# Fitting a nanobody to a Clostridium HRDC domain-containing protein

How can a binder cover hydrophobic side chains while also accommodating the charges among them? The target, an HRDC domain-containing protein from an unclassified Clostridium, presents helices and loops in which isoleucine, leucine and tyrosine mix with lysine, arginine and glutamate. All structures and binding outcomes here are in silico predictions, with designs judged by how a model scores their interface.

Target sequence: MIKNNPKSKEELLNIKGIGKVKVDKYGDEILEAISRNDPKEKLHLALKEYRYNKSKAEEIQAYMVFTNDVLNQIVEKCPKNQDELIIIKGLGKVKIDKYGNDILEIVKRYNEI

Starting nanobody: QVQLVESGGGLVQPGGSLRLSCAASGFSILFYQIGWYRQAPGKQRELVARFGNFGLPDYADSVKGRFTISGDNAKNTVYLQMNSLKPEDTAVYYCNAEPSFLLADEGEEDYWGQGTQVTVSS

Every substitution is made in the binder, and each variant is compared with the parent sequence, the best design up to that point.

1. What does Pro99→Leu do in CDR3? The variant scores below the parent sequence and is dropped. Pro99 only grazes target Tyr52 and Lys56, and with leucine the complex cannot be placed reliably. Such light contacts do not explain the loss.

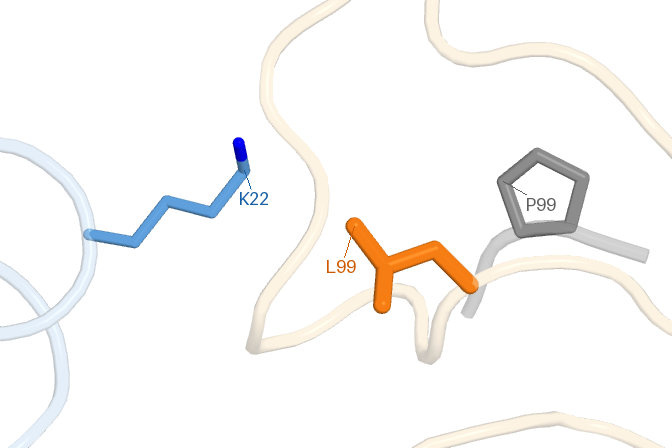
Pro99→Leu is overlaid on the earlier pose, with the old side chain gray, the new one orange and target Lys22 blue. In every panel, a dashed line is a polar contact in that particular model; only those that persist from model to model count as bonds in the text.

2. How does Leu56→Tyr fare in CDR2? It underperforms in silico. Leu56 rests against target Glu105 and Ile106, whereas the variant has no dependable pose. The larger, rigid ring may fit here less readily than an aliphatic chain.

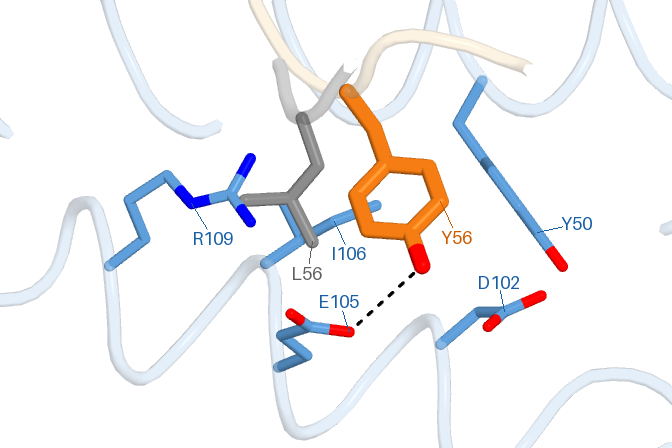
Leu56→Tyr is shown with target Glu105, Ile106 and Arg109.

3. What follows from Phe101→Gln in CDR3? The result is inferior by the score. Phe101 lies against target Leu45, Lys48, Glu49 and Tyr52, and glutamine leaves the docking uncertain. An amide probably cannot replace a broad ring on this helix, where even charged residues offer hydrocarbon stems for packing.

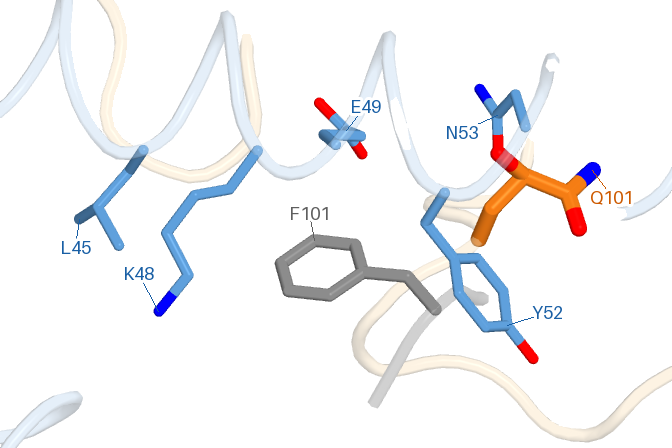
Phe101→Gln appears beside target Leu45, Lys48, Glu49 and Tyr52.

4. What if Leu30→Ser and Phe31→Glu in CDR1 join Asn53→Tyr and Leu56→Gln in CDR2? The variant scores far below the parent sequence, with no trustworthy pose. In the parent, Leu30 meets target Ile34, Phe31 covers target Ile18 and Ile30, Asn53 has a backbone hydrogen bond to target Glu49, and Leu56 meets target Glu105 and Ile106. Making three hydrophobic side chains polar plausibly costs packing, but no substitution is isolated.

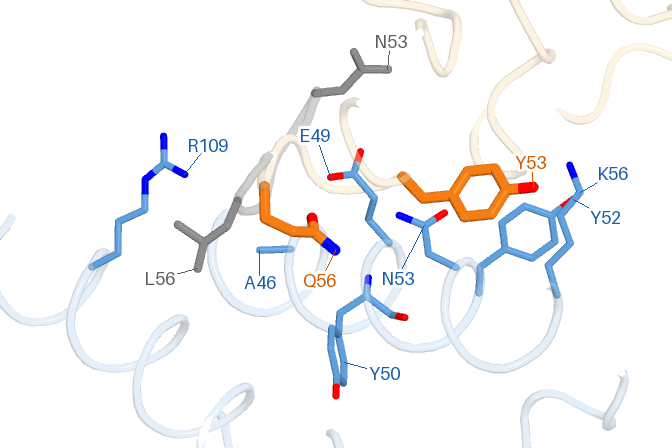
Leu56→Gln and Asn53→Tyr are overlaid on the earlier pose with target Ala46, Glu49 and Arg109.

5. How does CDR2 respond to Gly55→Val? This variant outperforms in silico and becomes the parent sequence. Glycine's backbone hydrogen bonds to target Glu49 and Arg109 give way to valine packing against target Ala46 and Glu49, and the pose shifts. Binder Phe51 gains target Ile2, binder Phe54 trades target Ala46 for Ile30, and binder Leu56 gains a backbone hydrogen bond to target Tyr110. Binder Asn53 and Phe54 lose theirs to target Glu49. The added nonpolar contact seems to outweigh the lost bonds.

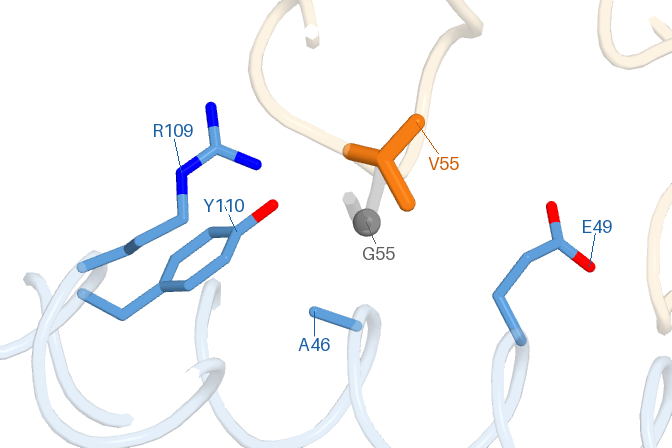
Gly55→Val is drawn with target Ala46, Glu49, Arg109 and Tyr110.

6. What is the effect of Asp110→Tyr in CDR3? By the score, it is inferior. The aspartate forms a salt bridge with target Lys56, while tyrosine merely leans on that lysine. Binder Phe54 gains contact with target Ile34, apparently too little to repay the lost charge pair.

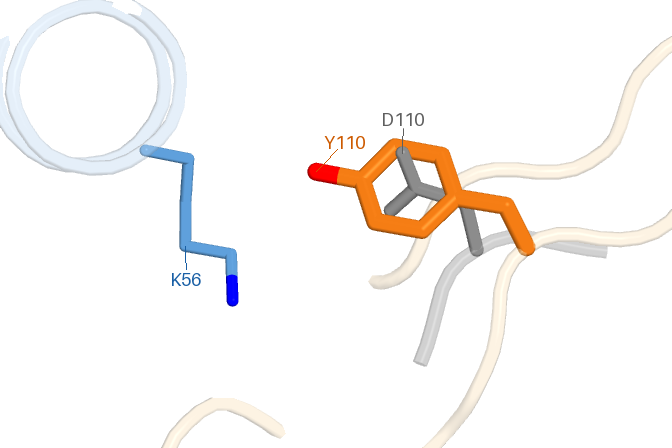
Asp110→Tyr is shown beside target Lys56.

7. Where does Glu106→Ser in CDR3 leave the design? It scores about level, and the parent sequence stays. Glutamate makes a salt bridge with target Lys25 and both hydrogen-bonds to and packs against target Tyr26; serine holds no lasting contact. Either those interactions add little, or a new backbone hydrogen bond between binder Phe54 and target Tyr110 compensates.

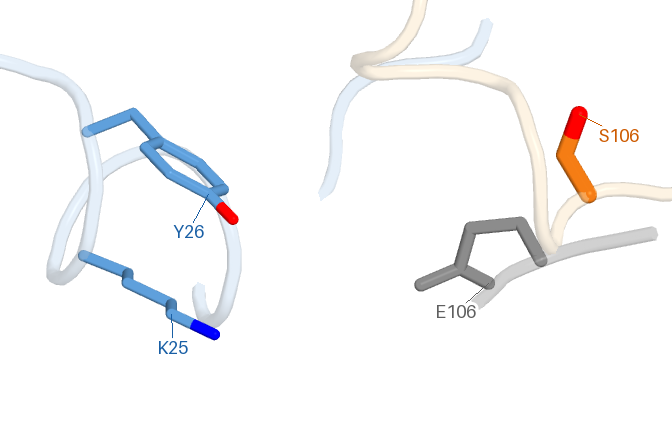
Glu106→Ser appears with target Lys25 and Tyr26.

8. What does Pro99→Leu do now that the binder carries Val55? It underperforms by a wide margin. Proline again only brushes target Tyr52 and Lys56, and the variant finds no convincing pose. Proline's rigidity may help shape CDR3 in this particular sequence.

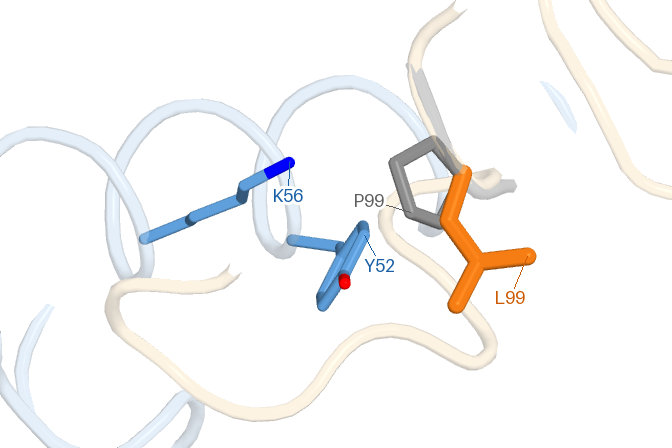
Pro99→Leu is laid onto the earlier pose with target Tyr52 and Lys56.

9. How do Leu30→Glu, Phe31→Leu, Phe54→Ile and Glu108→Arg, spanning all three CDRs, act together? They score far below the parent sequence, and the docking is unresolved. Beforehand, Leu30 skims target Leu12, Ile18, Ile30 and Ile34; Phe31 meets target Ile18 and Tyr26; Phe54 covers target Ile30, Ala33 and Leu45; and Glu108 grazes target Lys22. A charge beside a hydrophobic patch and the removal of two rings are likely costs, though they cannot be separated.

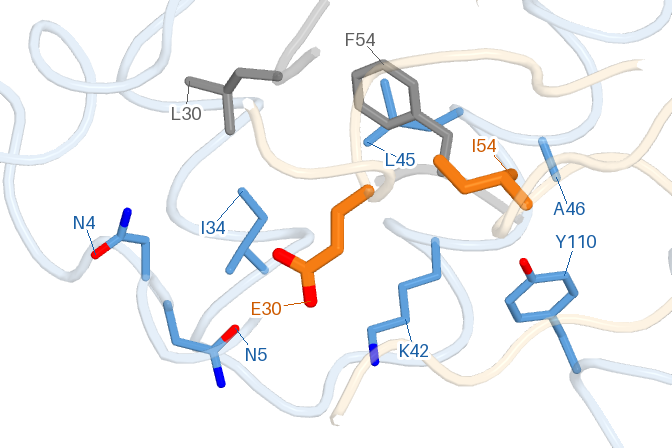
Phe54→Ile and Leu30→Glu are shown with target Ile34, Leu45 and Ala46.

10. What comes of Ser28→Thr in CDR1, Asn53→Thr and Val55→Asp in CDR2, and Glu106→Ser in CDR3? The combination is inferior by the score. In a shifted pose, binder residue 28 moves from target Ile18 to Ile15, residue 53 leaves target Ile2 and Ile30 to brush Ile34, and residue 106 moves to target Gly17. Asp55 sits close to target Glu49, suggesting charge repulsion. Some contacts form elsewhere, but binder Phe51 and Gly71 lose their hold on the target's N-terminus, which may also matter.

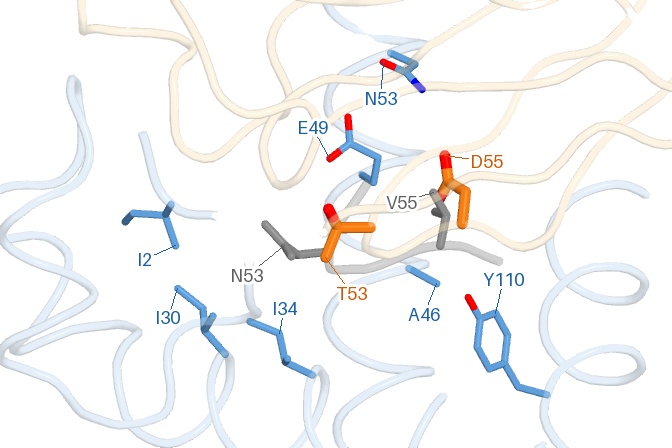
Val55→Asp and Asn53→Thr appear with target Ile2, Ile30, Ile34 and Glu49.

11. What does Leu30→Ser do alone in CDR1? It scores far below the parent sequence and yields no reliable pose. Leu30 makes only glancing contact with target Leu12, Ile18, Ile30 and Ile34, but all are hydrophobic. Leucine may shield this patch from water as a small polar residue cannot.

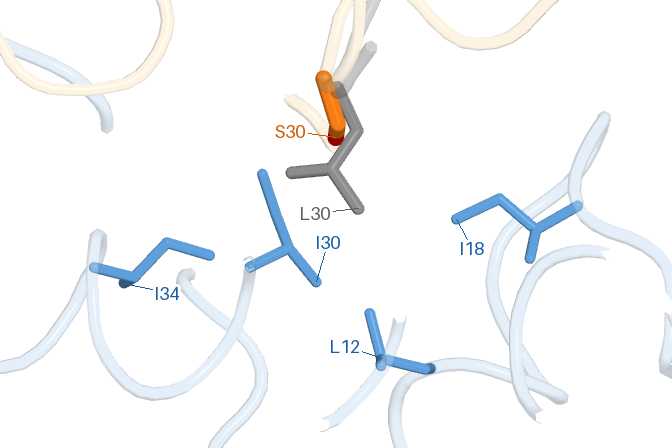
Leu30→Ser is overlaid on the earlier pose with target Leu12, Ile18, Ile30 and Ile34.

12. How does CDR3 take Ser100→Pro? The variant underperforms heavily in silico, with its placement uncertain. Serine's faint contacts with target Glu49 and Tyr52 hardly account for this. Proline removes a backbone NH and restricts the chain, perhaps displacing the neighboring binder Phe101.

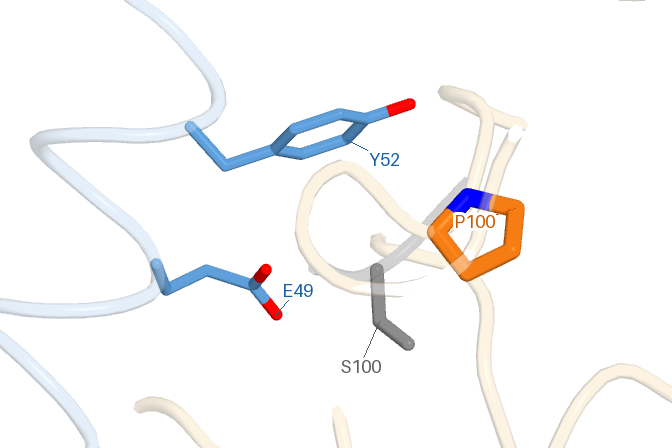
Ser100→Pro is laid onto the earlier pose with target Glu49 and Tyr52.

13. What if Leu56→Ile and Asp58→Ser in CDR2 accompany Pro99→Leu and Glu106→Ser in CDR3? The variant is far superior by the score, and all four substitutions enter the parent sequence. Ile56 keeps leucine's contacts with target Arg109 and Tyr110 and adds a backbone hydrogen bond to that arginine, as binder Pro57 loses one. Ser58 packs against the same arginine, which aspartate only grazed. Leu99 touches the target lightly, while Ser106 gives up the bridge to target Lys25 but holds target Tyr26 through packing and a backbone hydrogen bond. Binder Ser100 and Asp105 gain hydrogen bonds to target Glu49 and Tyr26, respectively, and binder Glu108 settles against target Lys22. Since Pro99→Leu alone scores lower and Glu106→Ser alone is neutral, the gain probably comes from the CDR2 pair or from the substitutions cooperating.

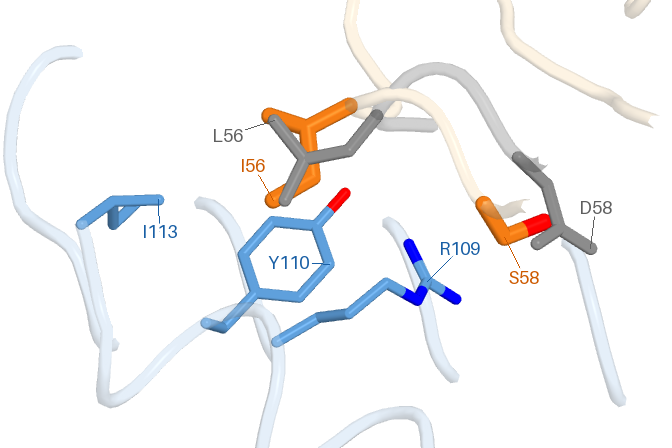
Leu56→Ile and Asp58→Ser are drawn with target Arg109, Tyr110 and Ile113.

14. How do Phe51→His, Phe54→Ala and Val55→Phe in CDR2 fare with Ser100→Ile in CDR3? Together they score far below the parent sequence, without a credible pose. In the parent, Phe51 meets target Ile2; Phe54 spans target Ile30, Ala33, Leu45 and Glu49; Val55 fits against target Ala46 and Glu49; and Ser100 hydrogen-bonds to that glutamate. Lost packing, crowding at position 55 and the missing hydroxyl could each contribute.

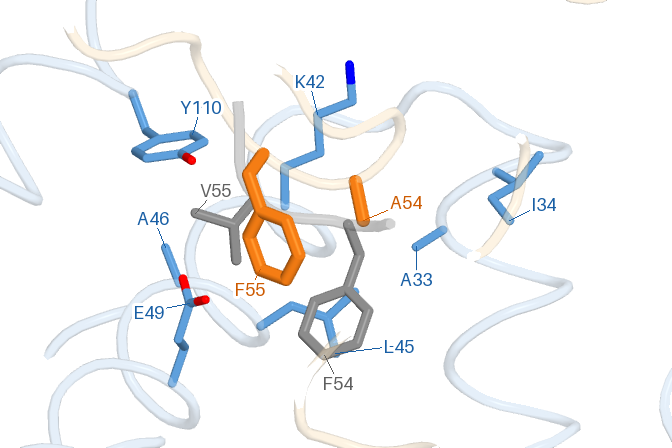
Phe54→Ala and Val55→Phe appear with target Ala33, Leu45, Ala46 and Glu49.

15. What happens with Phe101→Asp in CDR3? It is far inferior by the score, and no firm pose emerges. Phe101 covers target Leu45, Lys48, Glu49 and Tyr52 and has a backbone hydrogen bond to the glutamate. Aspartate removes the ring's surface and probably brings like charges together.

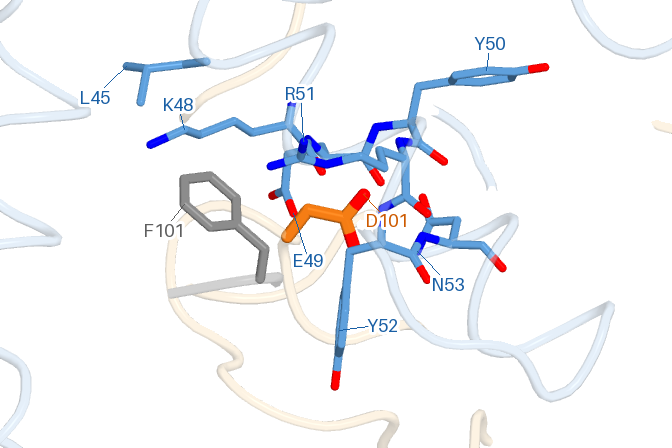
Phe101→Asp is overlaid on the earlier pose with target Leu45, Lys48, Glu49 and Tyr52.

16. What does Asn53→Phe bring to CDR2? The variant underperforms in silico. Asparagine contacts target Ile2 and Ile34, while phenylalanine retains only the latter. Despite the hydrophobic neighbors, a compact side chain seems to fit better.

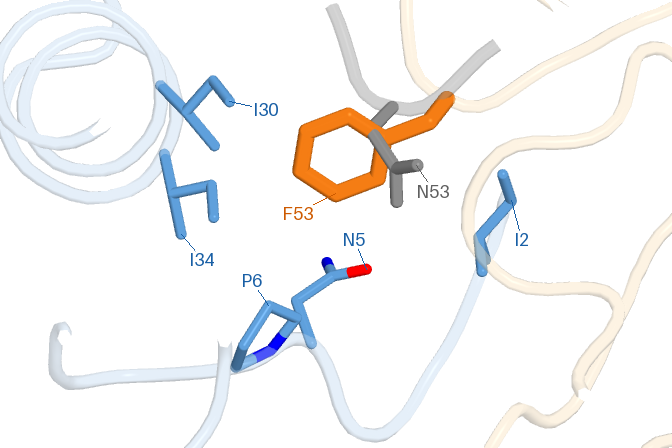
Asn53→Phe is shown with target Ile2, Ile30 and Ile34.

17. How does Phe101→Met compare in CDR3? It scores far below the parent sequence. The ring's seat on target Leu45, Lys48, Glu49 and Tyr52 gives way to an uncertain complex. Together with the glutamine and aspartate results, this suggests that flat aromatic shape matters beyond hydrophobicity.

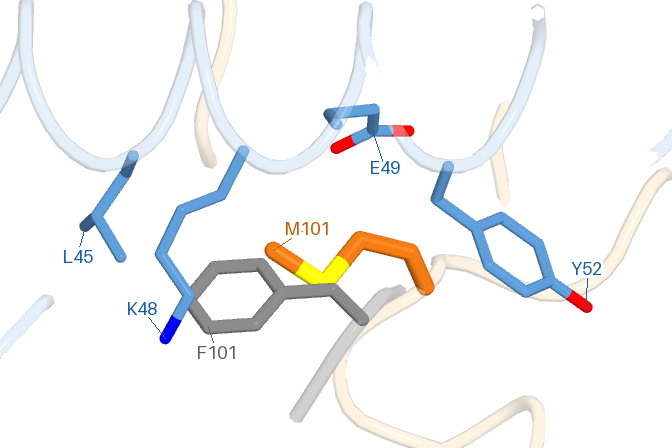
Phe101→Met is drawn beside target Leu45, Lys48, Glu49 and Tyr52.

18. What results from Ser106→Tyr in CDR3? In silico, the variant underperforms greatly. Serine nestles against target Tyr26 with a backbone hydrogen bond, whereas tyrosine gives no dependable pose. Small serine and flexible glutamate are both accommodated, so a rigid ring may crowd the loop.

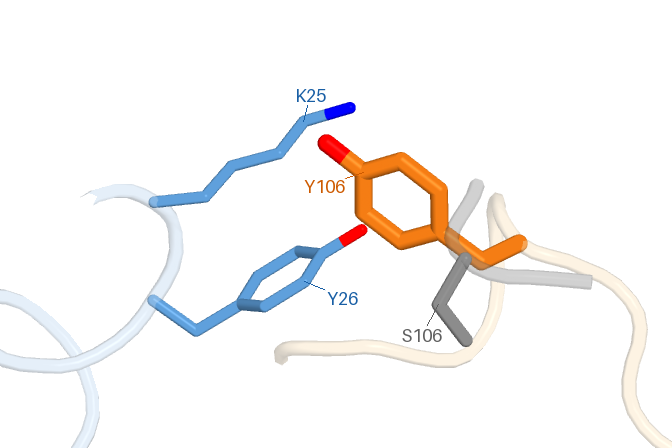
Ser106→Tyr is laid onto the earlier pose with target Lys25 and Tyr26.

The best design overall is variant 13, carrying Gly55→Val, Leu56→Ile, Asp58→Ser, Pro99→Leu and Glu106→Ser. It scores far above the start, and its interface is predicted with confidence.

Final sequence: QVQLVESGGGLVQPGGSLRLSCAASGFSILFYQIGWYRQAPGKQRELVARFGNFVIPSYADSVKGRFTISGDNAKNTVYLQMNSLKPEDTAVYYCNAELSFLLADSGEEDYWGQGTQVTVSS

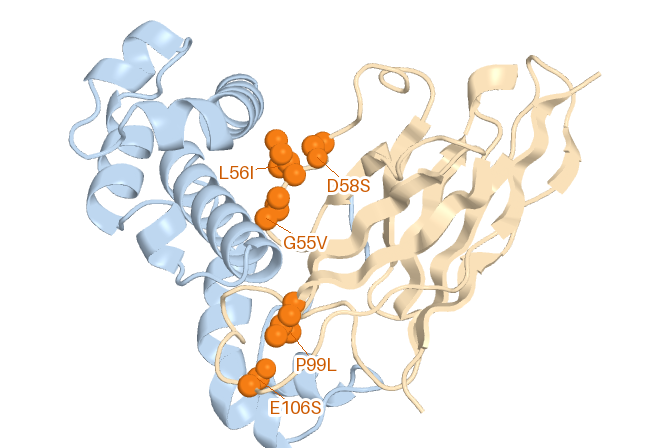
The final complex shows the target in pale blue and the binder in pale orange, with side chains that differ from the start as orange spheres.

The predictions favor a binder with a hydrophobic center: Phe101 on the target helix from Leu45 to Tyr52, Leu30 near target Ile18, and compact Val55 against target Ala46. Binder Phe31, Phe51 and Phe54 extend this surface, although they are changed only in combinations.

Around that center, they favor an aliphatic residue at binder position 56 and serine at 58 beside target Arg109, compact Asn53, and Ser100 bonded to target Glu49. Binder Asp105 and Ser106 engage target Tyr26. Acidic binder residues meet lysines, Glu98 and Asp110 pairing with target Lys56 and Glu108 with target Lys22, while framework residues 71 to 74 lie along the target's N-terminus.

They disfavor replacing the ring at binder position 101, polar residues at 30, aromatic bulk at 53, 56 or 106, proline at 100, losing the acid at 110 and, less certainly, adding one at 55. Leucine at 99 scores well only alongside its companion substitutions.